# Shaping a minibinder against Hfq

The target is the RNA chaperone Hfq from Bacillus: MATAERQAKQSEVKKKPSQHRVQNTYLQRHVGHTLVCLLNSKTKVKGKLLEYDTYTLLLETPEGEEFLVFKHHIELIKKIKAE

The starting design is a 94-residue minibinder: SIARRIERIIRRIIRAVKARDWRRAKRLSRRLVRVVGSPRAFRIFERVAKRFLDEYPEVGSMLLQLAYRARARGPNISDRQIDEIIDDLLPELQ

Backbone model:
Amino acid sequence: MATAERQAKQSEVKKKPSQHRVQNTYLQRHVGHTLVCLLNSKTKVKGKLLEYDTYTLLLETPEGEEFLVFKHHIELIKKIKAE
Amino acid sequence: SIARRIERIIRRIIRAVKARDWRRAKRLSRRLVRVVGSPRAFRIFERVAKRFLDEYPEVGSMLLQLAYRARARGPNISDRQIDEIIDDLLPELQ
Repeated sequence: MATAERQAKQSEVKKKPSQHRVQNTYLQRHVGHTLVCLLNSKTKVKGKLLEYDTYTLLLETPEGEEFLVFKHHIELIKKIKAE
Repeated sequence: SIARRIERIIRRIIRAVKARDWRRAKRLSRRLVRVVGSPRAFRIFERVAKRFLDEYPEVGSMLLQLAYRARARGPNISDRQIDEIIDDLLPELQ
């Protein structure tokens, strides 16, 4: 009985789909900011986030060099202050 | 001041997006690309647009990406090329 009541209450709450919401929110809020990406190879890539799509990030170094980073190779992303 | 002009254009784009006036949002976004065409105006734009990421993350993100893509095309970017970039980015707001 308690399980059915909890499910009924949950069905009345507007549910957001998908774990992509967290990723999209994070990336949207960090366009133009400097990120450090820890790759599966344990290499760190640092750059300003210029663009992103479903599979990739485009990062820019202070020297203006662009790196295309594939999301499936990333373990962690951290925002840092530029410099 | 260029910073106030940029902020006014961004706020007008936000209003157009809220009203689902996509033709107006596109026209204003193209205007913004032309306004931020110099390196100095571009840096000011980056600073101003980042302030919108907390409250208007979708529009702020779209405008920054638009500006970066337009910059990558170089100073001779055509209106048609700008429109192609906007057509690629703007549906993500819908």

The site on Hfq runs from a helix carrying Gln28 and Arg29, through Val31 in a loop, to strands carrying Gly32, His33, Lys48, Leu50, Glu51 and Tyr52. The binder meets it with helices 3 and 4.

Nothing here is measured in a lab: every structure and outcome is a computer prediction. Each step mutates the working design, the best so far, and is compared with it.

## Isoleucine in place of Pro57, aspartate in place of Tyr68

On binder helix 4, Pro57 rests against Hfq's Arg29, and Tyr68 covers Hfq's Val31, Gly32 and Leu50. Suppose both mutations are introduced: what happens to binding?

It probably weakens sharply, and the variant has no reliable docked position. Aspartate may suit the greasy patch poorly, but either mutation could be responsible.

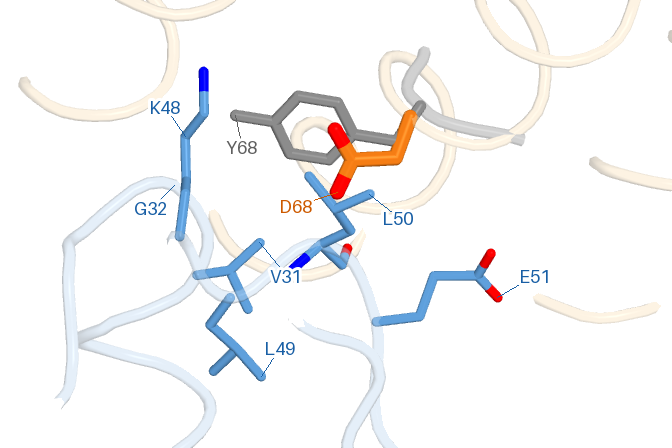
Aspartate (orange) in place of Tyr68 (gray), overlaid on the earlier pose near Hfq's Val31, Gly32 and Leu50 (blue). Throughout, dashed lines are the polar contacts of just the one model drawn; only those that persist from model to model count as bonds in the text.

## Glutamate in place of Lys50

Lys50, on binder helix 3, lies against Hfq's Gly32 and His33 and hydrogen-bonds to that glycine's backbone. Is glutamate a gain or a loss?

A large predicted loss, with no dependable pose. Glutamate normally cannot donate a hydrogen bond as lysine does, which may remove an anchor.

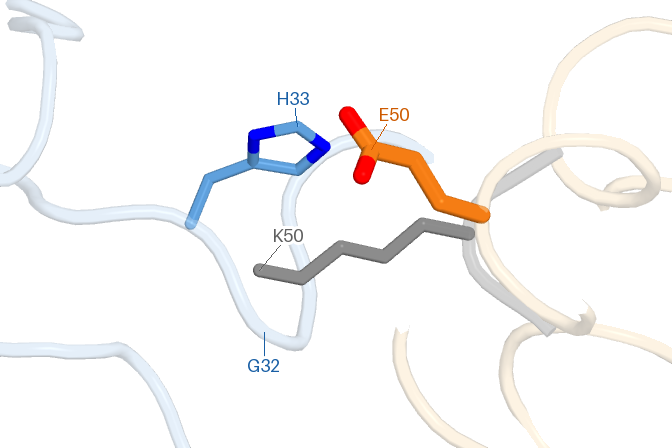
Glutamate in place of Lys50, beside Hfq's Gly32 and His33.

## Arginine in place of Tyr68

The binder's ring over Hfq's Val31, Gly32 and Leu50 now changes alone. Would you keep arginine or drop it?

Drop it; predicted binding suffers badly, and docking becomes uncertain. A flexible, charged chain seems a poor substitute for a flat ring on this nonpolar surface.

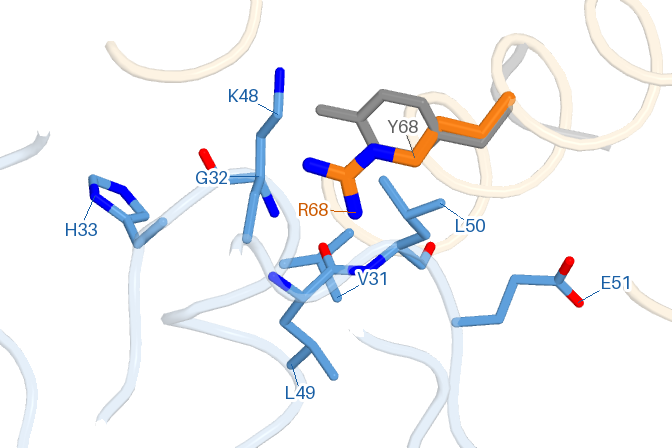
Arginine in place of Tyr68, overlaid on the earlier pose near Hfq's Val31, Gly32 and Leu50.

## Glycine, alanine and valine in place of Glu46, Pro57 and Leu64

Glu46, on binder helix 3, forms a salt bridge with Hfq's Lys48. On helix 4, Pro57 and Leu64 touch Hfq's Arg29 and Val31 respectively. Might this variant bind more poorly?

Yes, much poorer binding is expected, and no convincing complex emerges. Trimming these side chains plausibly removes too much contact, though their effects cannot be separated.

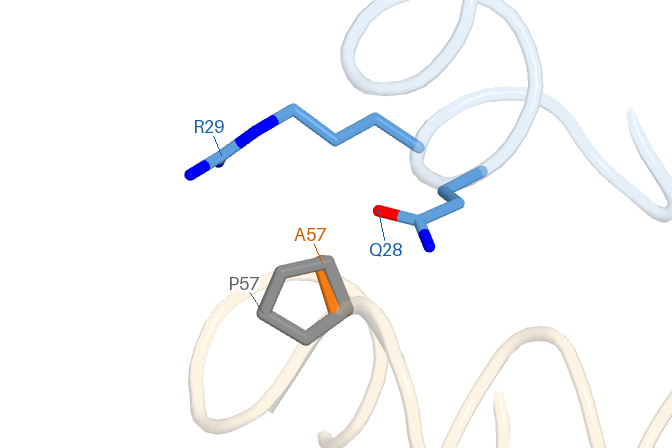
Alanine in place of Pro57, overlaid on the earlier pose near Hfq's Gln28 and Arg29.

## Serine in place of Leu53, phenylalanine in place of Ser61

Leu53, on binder helix 3, leans on Hfq's Arg29, while Ser61, on helix 4, meets Hfq's Gln28. Is binding enhanced?

No, it is predicted to be greatly diminished, with no trustworthy pose. Serine may leave a gap, phenylalanine may crowd the target, or both.

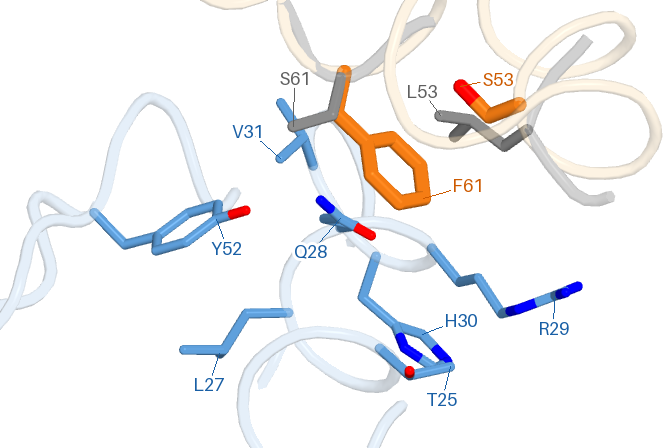
Serine and phenylalanine in place of Leu53 and Ser61, overlaid on the earlier pose near Hfq's Gln28 and Arg29.

## Arginine in place of Gln65

Gln65, on binder helix 4, touches Hfq's Val31, Glu51 and Tyr52. How does arginine stack up against the working design, still the starting sequence?

Ahead of it in the prediction, so the mutation carries forward. Arg65 touches Hfq's Val31 and Glu51 and makes a salt bridge with the latter, the likely source of the gain.

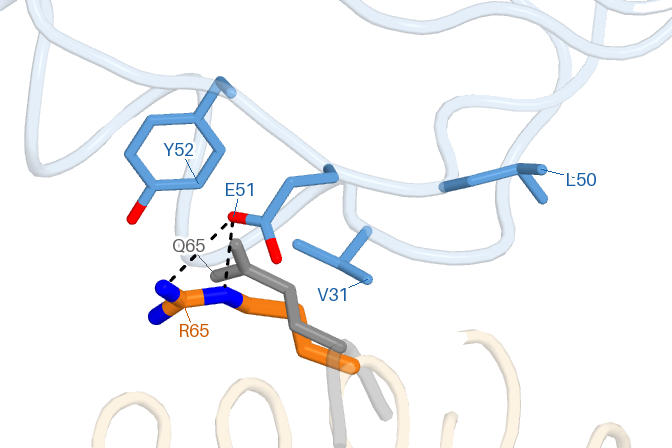
Arginine in place of Gln65, beside Hfq's Val31, Glu51 and Tyr52.

## Methionine in place of Arg65

Suppose the binder's new arginine, paired with Hfq's Glu51, becomes methionine. What happens to binding?

It is predicted to weaken. Methionine still touches that glutamate, but both it and the binder's Tyr68 lose contact with Hfq's Val31. With the salt bridge gone, length alone apparently is not enough.

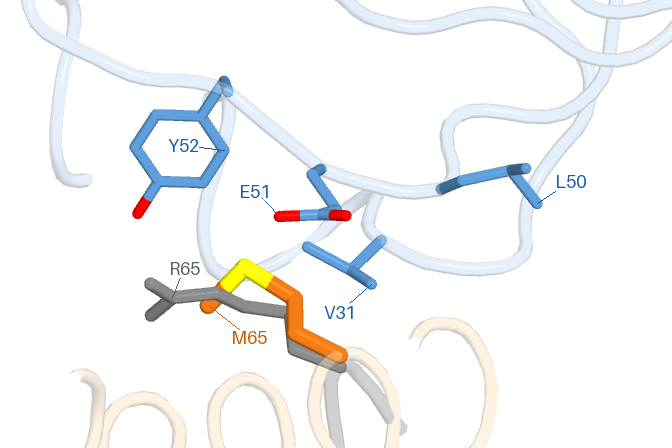
Methionine in place of Arg65, near Hfq's Val31 and Glu51.

## Glutamine in place of Leu53, glycine in place of Ser61

The binder's Leu53 contacts Hfq's Arg29, and its Ser61 now touches Hfq's Gln28 and Val31. Is this pair a gain or a loss?

A computed gain, and both mutations join the working design. Gln53 hydrogen-bonds to Hfq's His33 and to the target backbone at Gln28, Arg29 and Val31, while Gly61 only grazes the surface. The new bonds probably help, and glycine may make room, but neither mutation is tested alone.

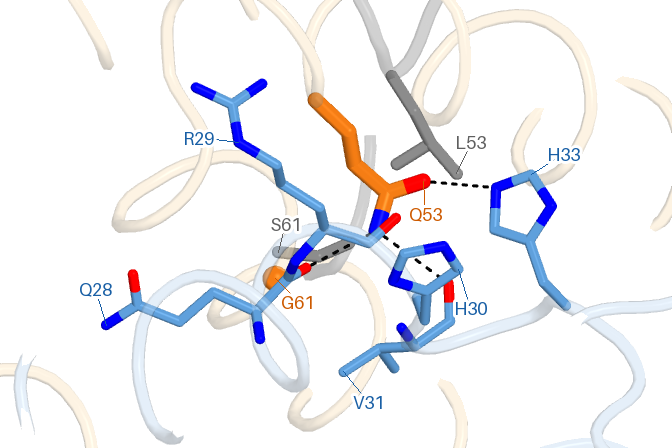
Glutamine and glycine in place of Leu53 and Ser61, near Hfq's Gln28, Arg29, Val31 and His33.

## Glycine in place of Ser29, asparagine in place of Gln53

Ser29, on binder helix 2, has no lasting target contact, whereas the binder's Gln53 holds that hydrogen-bond network. Keep the pair or drop it?

Drop it; modelled binding suffers greatly. Asparagine retains the backbone bonds to Hfq's Arg29 and Val31 but loses those to Gln28 and His33. It may be too short, though glycine could also destabilize helix 2.

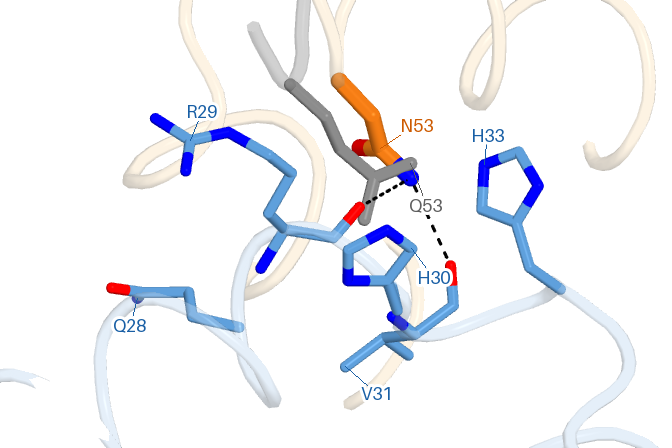
Asparagine in place of Gln53, near Hfq's Arg29, Val31 and His33.

## Asparagines in place of Asp54 and Glu55

On binder helix 3, Asp54 makes a backbone hydrogen bond to Hfq's Arg29, and Glu55 has no regular partner on the target. Might binding be poorer?

No, it is expected to be similar, and the working design stays. Neither asparagine holds a target contact, suggesting that the lost bond matters little.

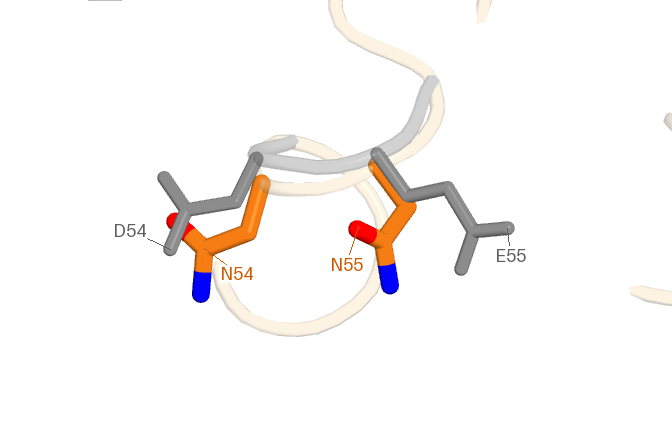
Asparagines in place of Asp54 and Glu55, with the old binder overlaid on the new pose.

## Tyrosine in place of Glu58, methionine in place of Ala67

On binder helix 4, Glu58 now rests on Hfq's Gln28, while Ala67 makes no consistent target contact. Is binding enhanced?

No, predicted binding is diminished. Tyr58 keeps the contact with Hfq's Gln28 and adds packing and a hydrogen bond with its Thr25, so the contacts do not explain the loss.

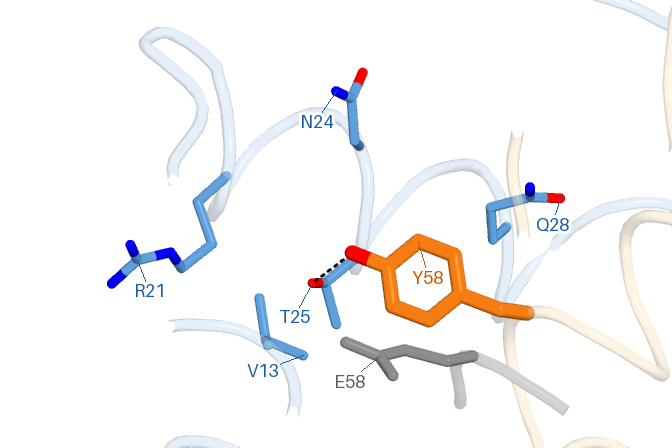
Tyrosine in place of Glu58, near Hfq's Thr25 and Gln28.

## Alanine, methionine and arginine in place of Gly60, Ala67 and Ala72

None of these original residues on binder helix 4 consistently touches Hfq. How does the variant compare with the working design?

It is predicted to come out ahead, and all three mutations carry forward. Only Arg72 gains a target contact, a salt bridge with Hfq's Glu66. That is a plausible cause, although alanine may also steady the helix.

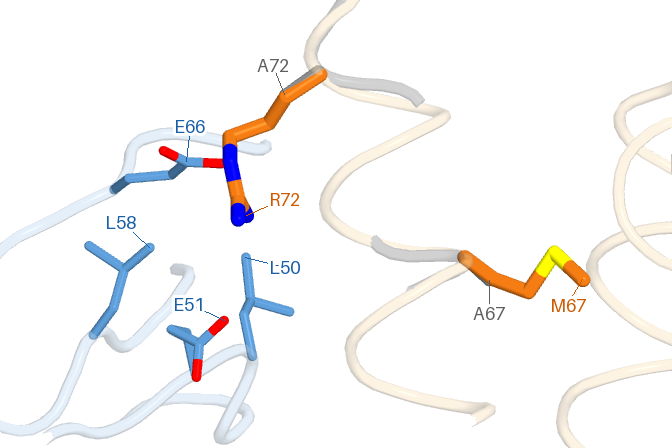
Methionine and arginine in place of Ala67 and Ala72, with Hfq's Leu50, Glu51 and Glu66.

## Lysine in place of Tyr68

The binder's Tyr68 still covers Hfq's Val31, Gly32 and Leu50. Suppose it becomes lysine: what happens?

Binding is expected to weaken severely, and the pose becomes unreliable. As with arginine, a charged chain probably cannot reproduce the ring's broad packing.

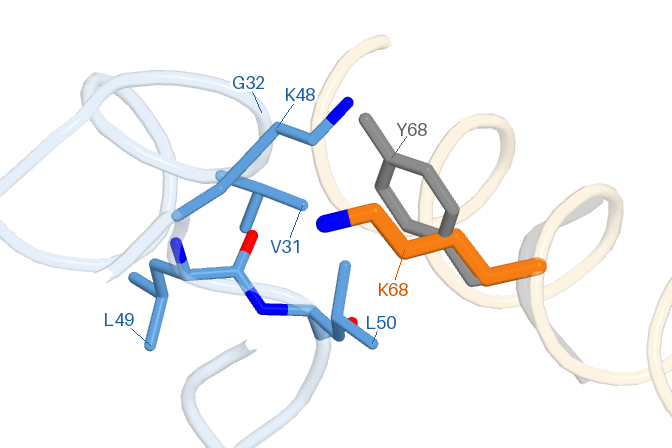
Lysine in place of Tyr68, overlaid on the earlier pose near Hfq's Val31, Gly32 and Leu50.

## Proline in place of Arg65

The binder's Arg65 pairs with Hfq's Glu51 and now touches both Val31 and Tyr52 there. Is proline a gain or a loss?

A predicted loss. Proline contacts Hfq's Val31 and Glu51 without the salt bridge, and may strain the helix. The binder's Arg72 picks up a bridge to that glutamate, apparently too little to compensate.

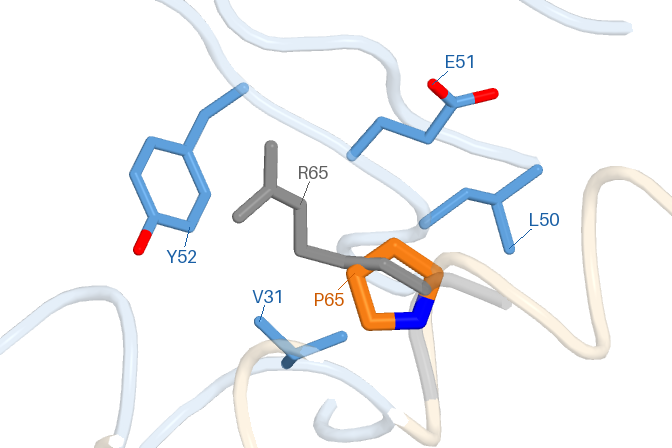
Proline in place of Arg65, near Hfq's Val31, Glu51 and Tyr52.

## Glutamate in place of Gln53

The binder's Gln53 bonds to Hfq's backbone and His33. Would you keep the similarly shaped glutamate or drop it?

Drop it; computed binding suffers. The bond to Hfq's His33 survives, but the backbone bonds vanish, probably because glutamate lacks the amide hydrogens that backbone carbonyls accept.

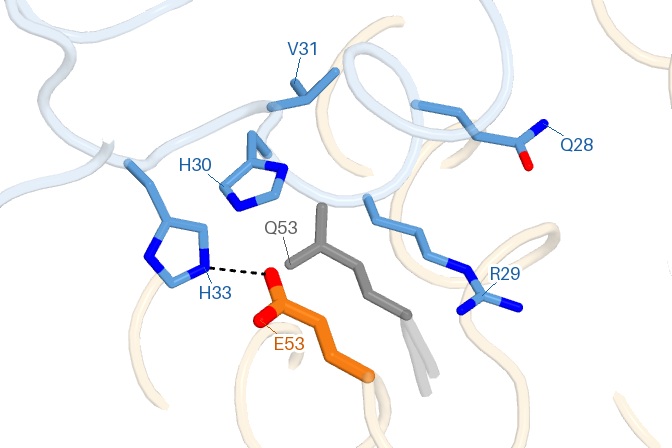
Glutamate in place of Gln53, near Hfq's Arg29, Val31 and His33.

## Aspartate in place of Glu46, histidine in place of Tyr68

The binder's Glu46 pairs with Hfq's Lys48, and its Tyr68 spans Hfq's Val31, Gly32 and Leu50. Might this variant bind more poorly?

Yes, far poorer binding is expected. Asp46 loses the salt bridge, His68 retains only Hfq's Leu50, and the binder's Arg71 loses its bridge to Hfq's Glu60. Both replacements may lack reach, though their shares are unknown.

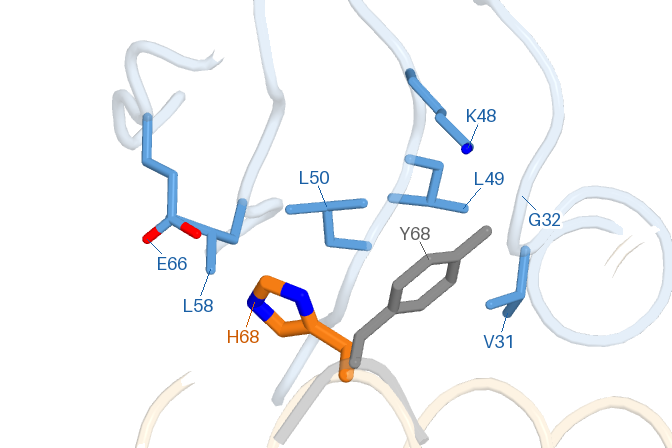
Histidine in place of Tyr68, near Hfq's Val31, Gly32 and Leu50.

## Histidine in place of Gln53

Here a ring replaces the binder amide that bonds to Hfq's backbone and His33. Is binding enhanced?

No, it is greatly diminished in the prediction. His53 touches Hfq's Arg29 and bonds to its His33, but the backbone bonds are gone. The rigid ring probably cannot aim a donor as glutamine does.

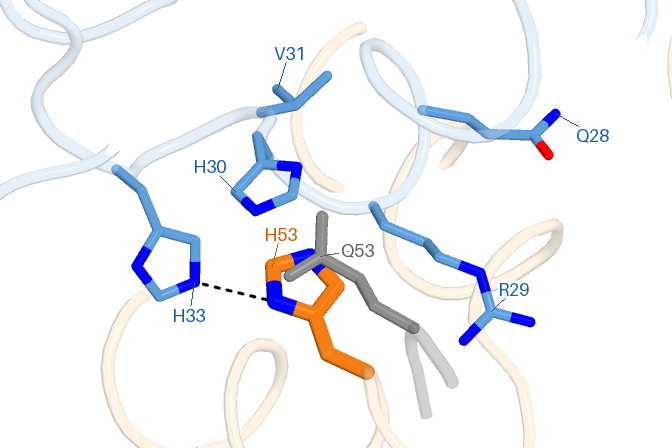
Histidine in place of Gln53, near Hfq's Arg29, Val31 and His33.

## The resulting design

The best design carries Gln53, Ala60, Gly61, Arg65, Met67 and Arg72. Its interface is confidently modelled, and it is predicted to bind far better than the start.

Its sequence is: SIARRIERIIRRIIRAVKARDWRRAKRLSRRLVRVVGSPRAFRIFERVAKRFQDEYPEVAGMLLRLMYRARRRGPNISDRQIDEIIDDLLPELQ

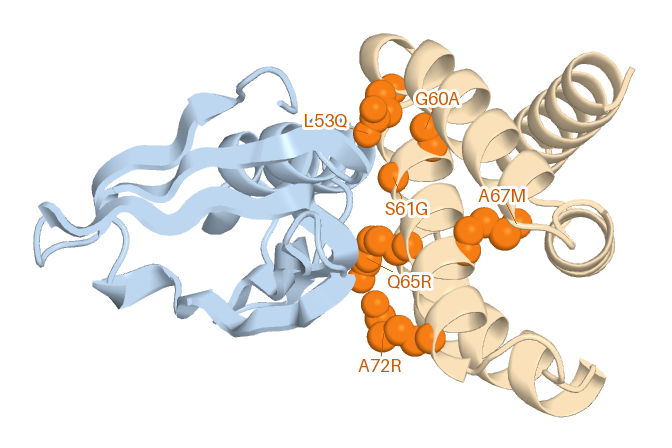
The final complex, with Hfq pale blue, the binder pale orange and the changed side chains as orange spheres.

## What Hfq wants from a binder

On binder helix 3, the predictions favor hydrogen-bond donors that reach the target's backbone: lysine at 50 and glutamine at 53. Glutamate fares worse at both, as does histidine at 53, and asparagine there may be too short.

On helix 4, they favor tyrosine at 68 over Hfq's Val31, Gly32 and Leu50, and arginine at 65 facing Hfq's Glu51. Arginine at 72, a small residue at 61 and glutamate at 46 on helix 3 also look useful, though that evidence comes only from combined mutations.

The predictions argue against charged residues at binder position 68 and against giving up the positive charge at 65. Overall, they favor an aromatic ring on Hfq's nonpolar patch, with donors for the nearby backbone and positive side chains for the surrounding glutamates.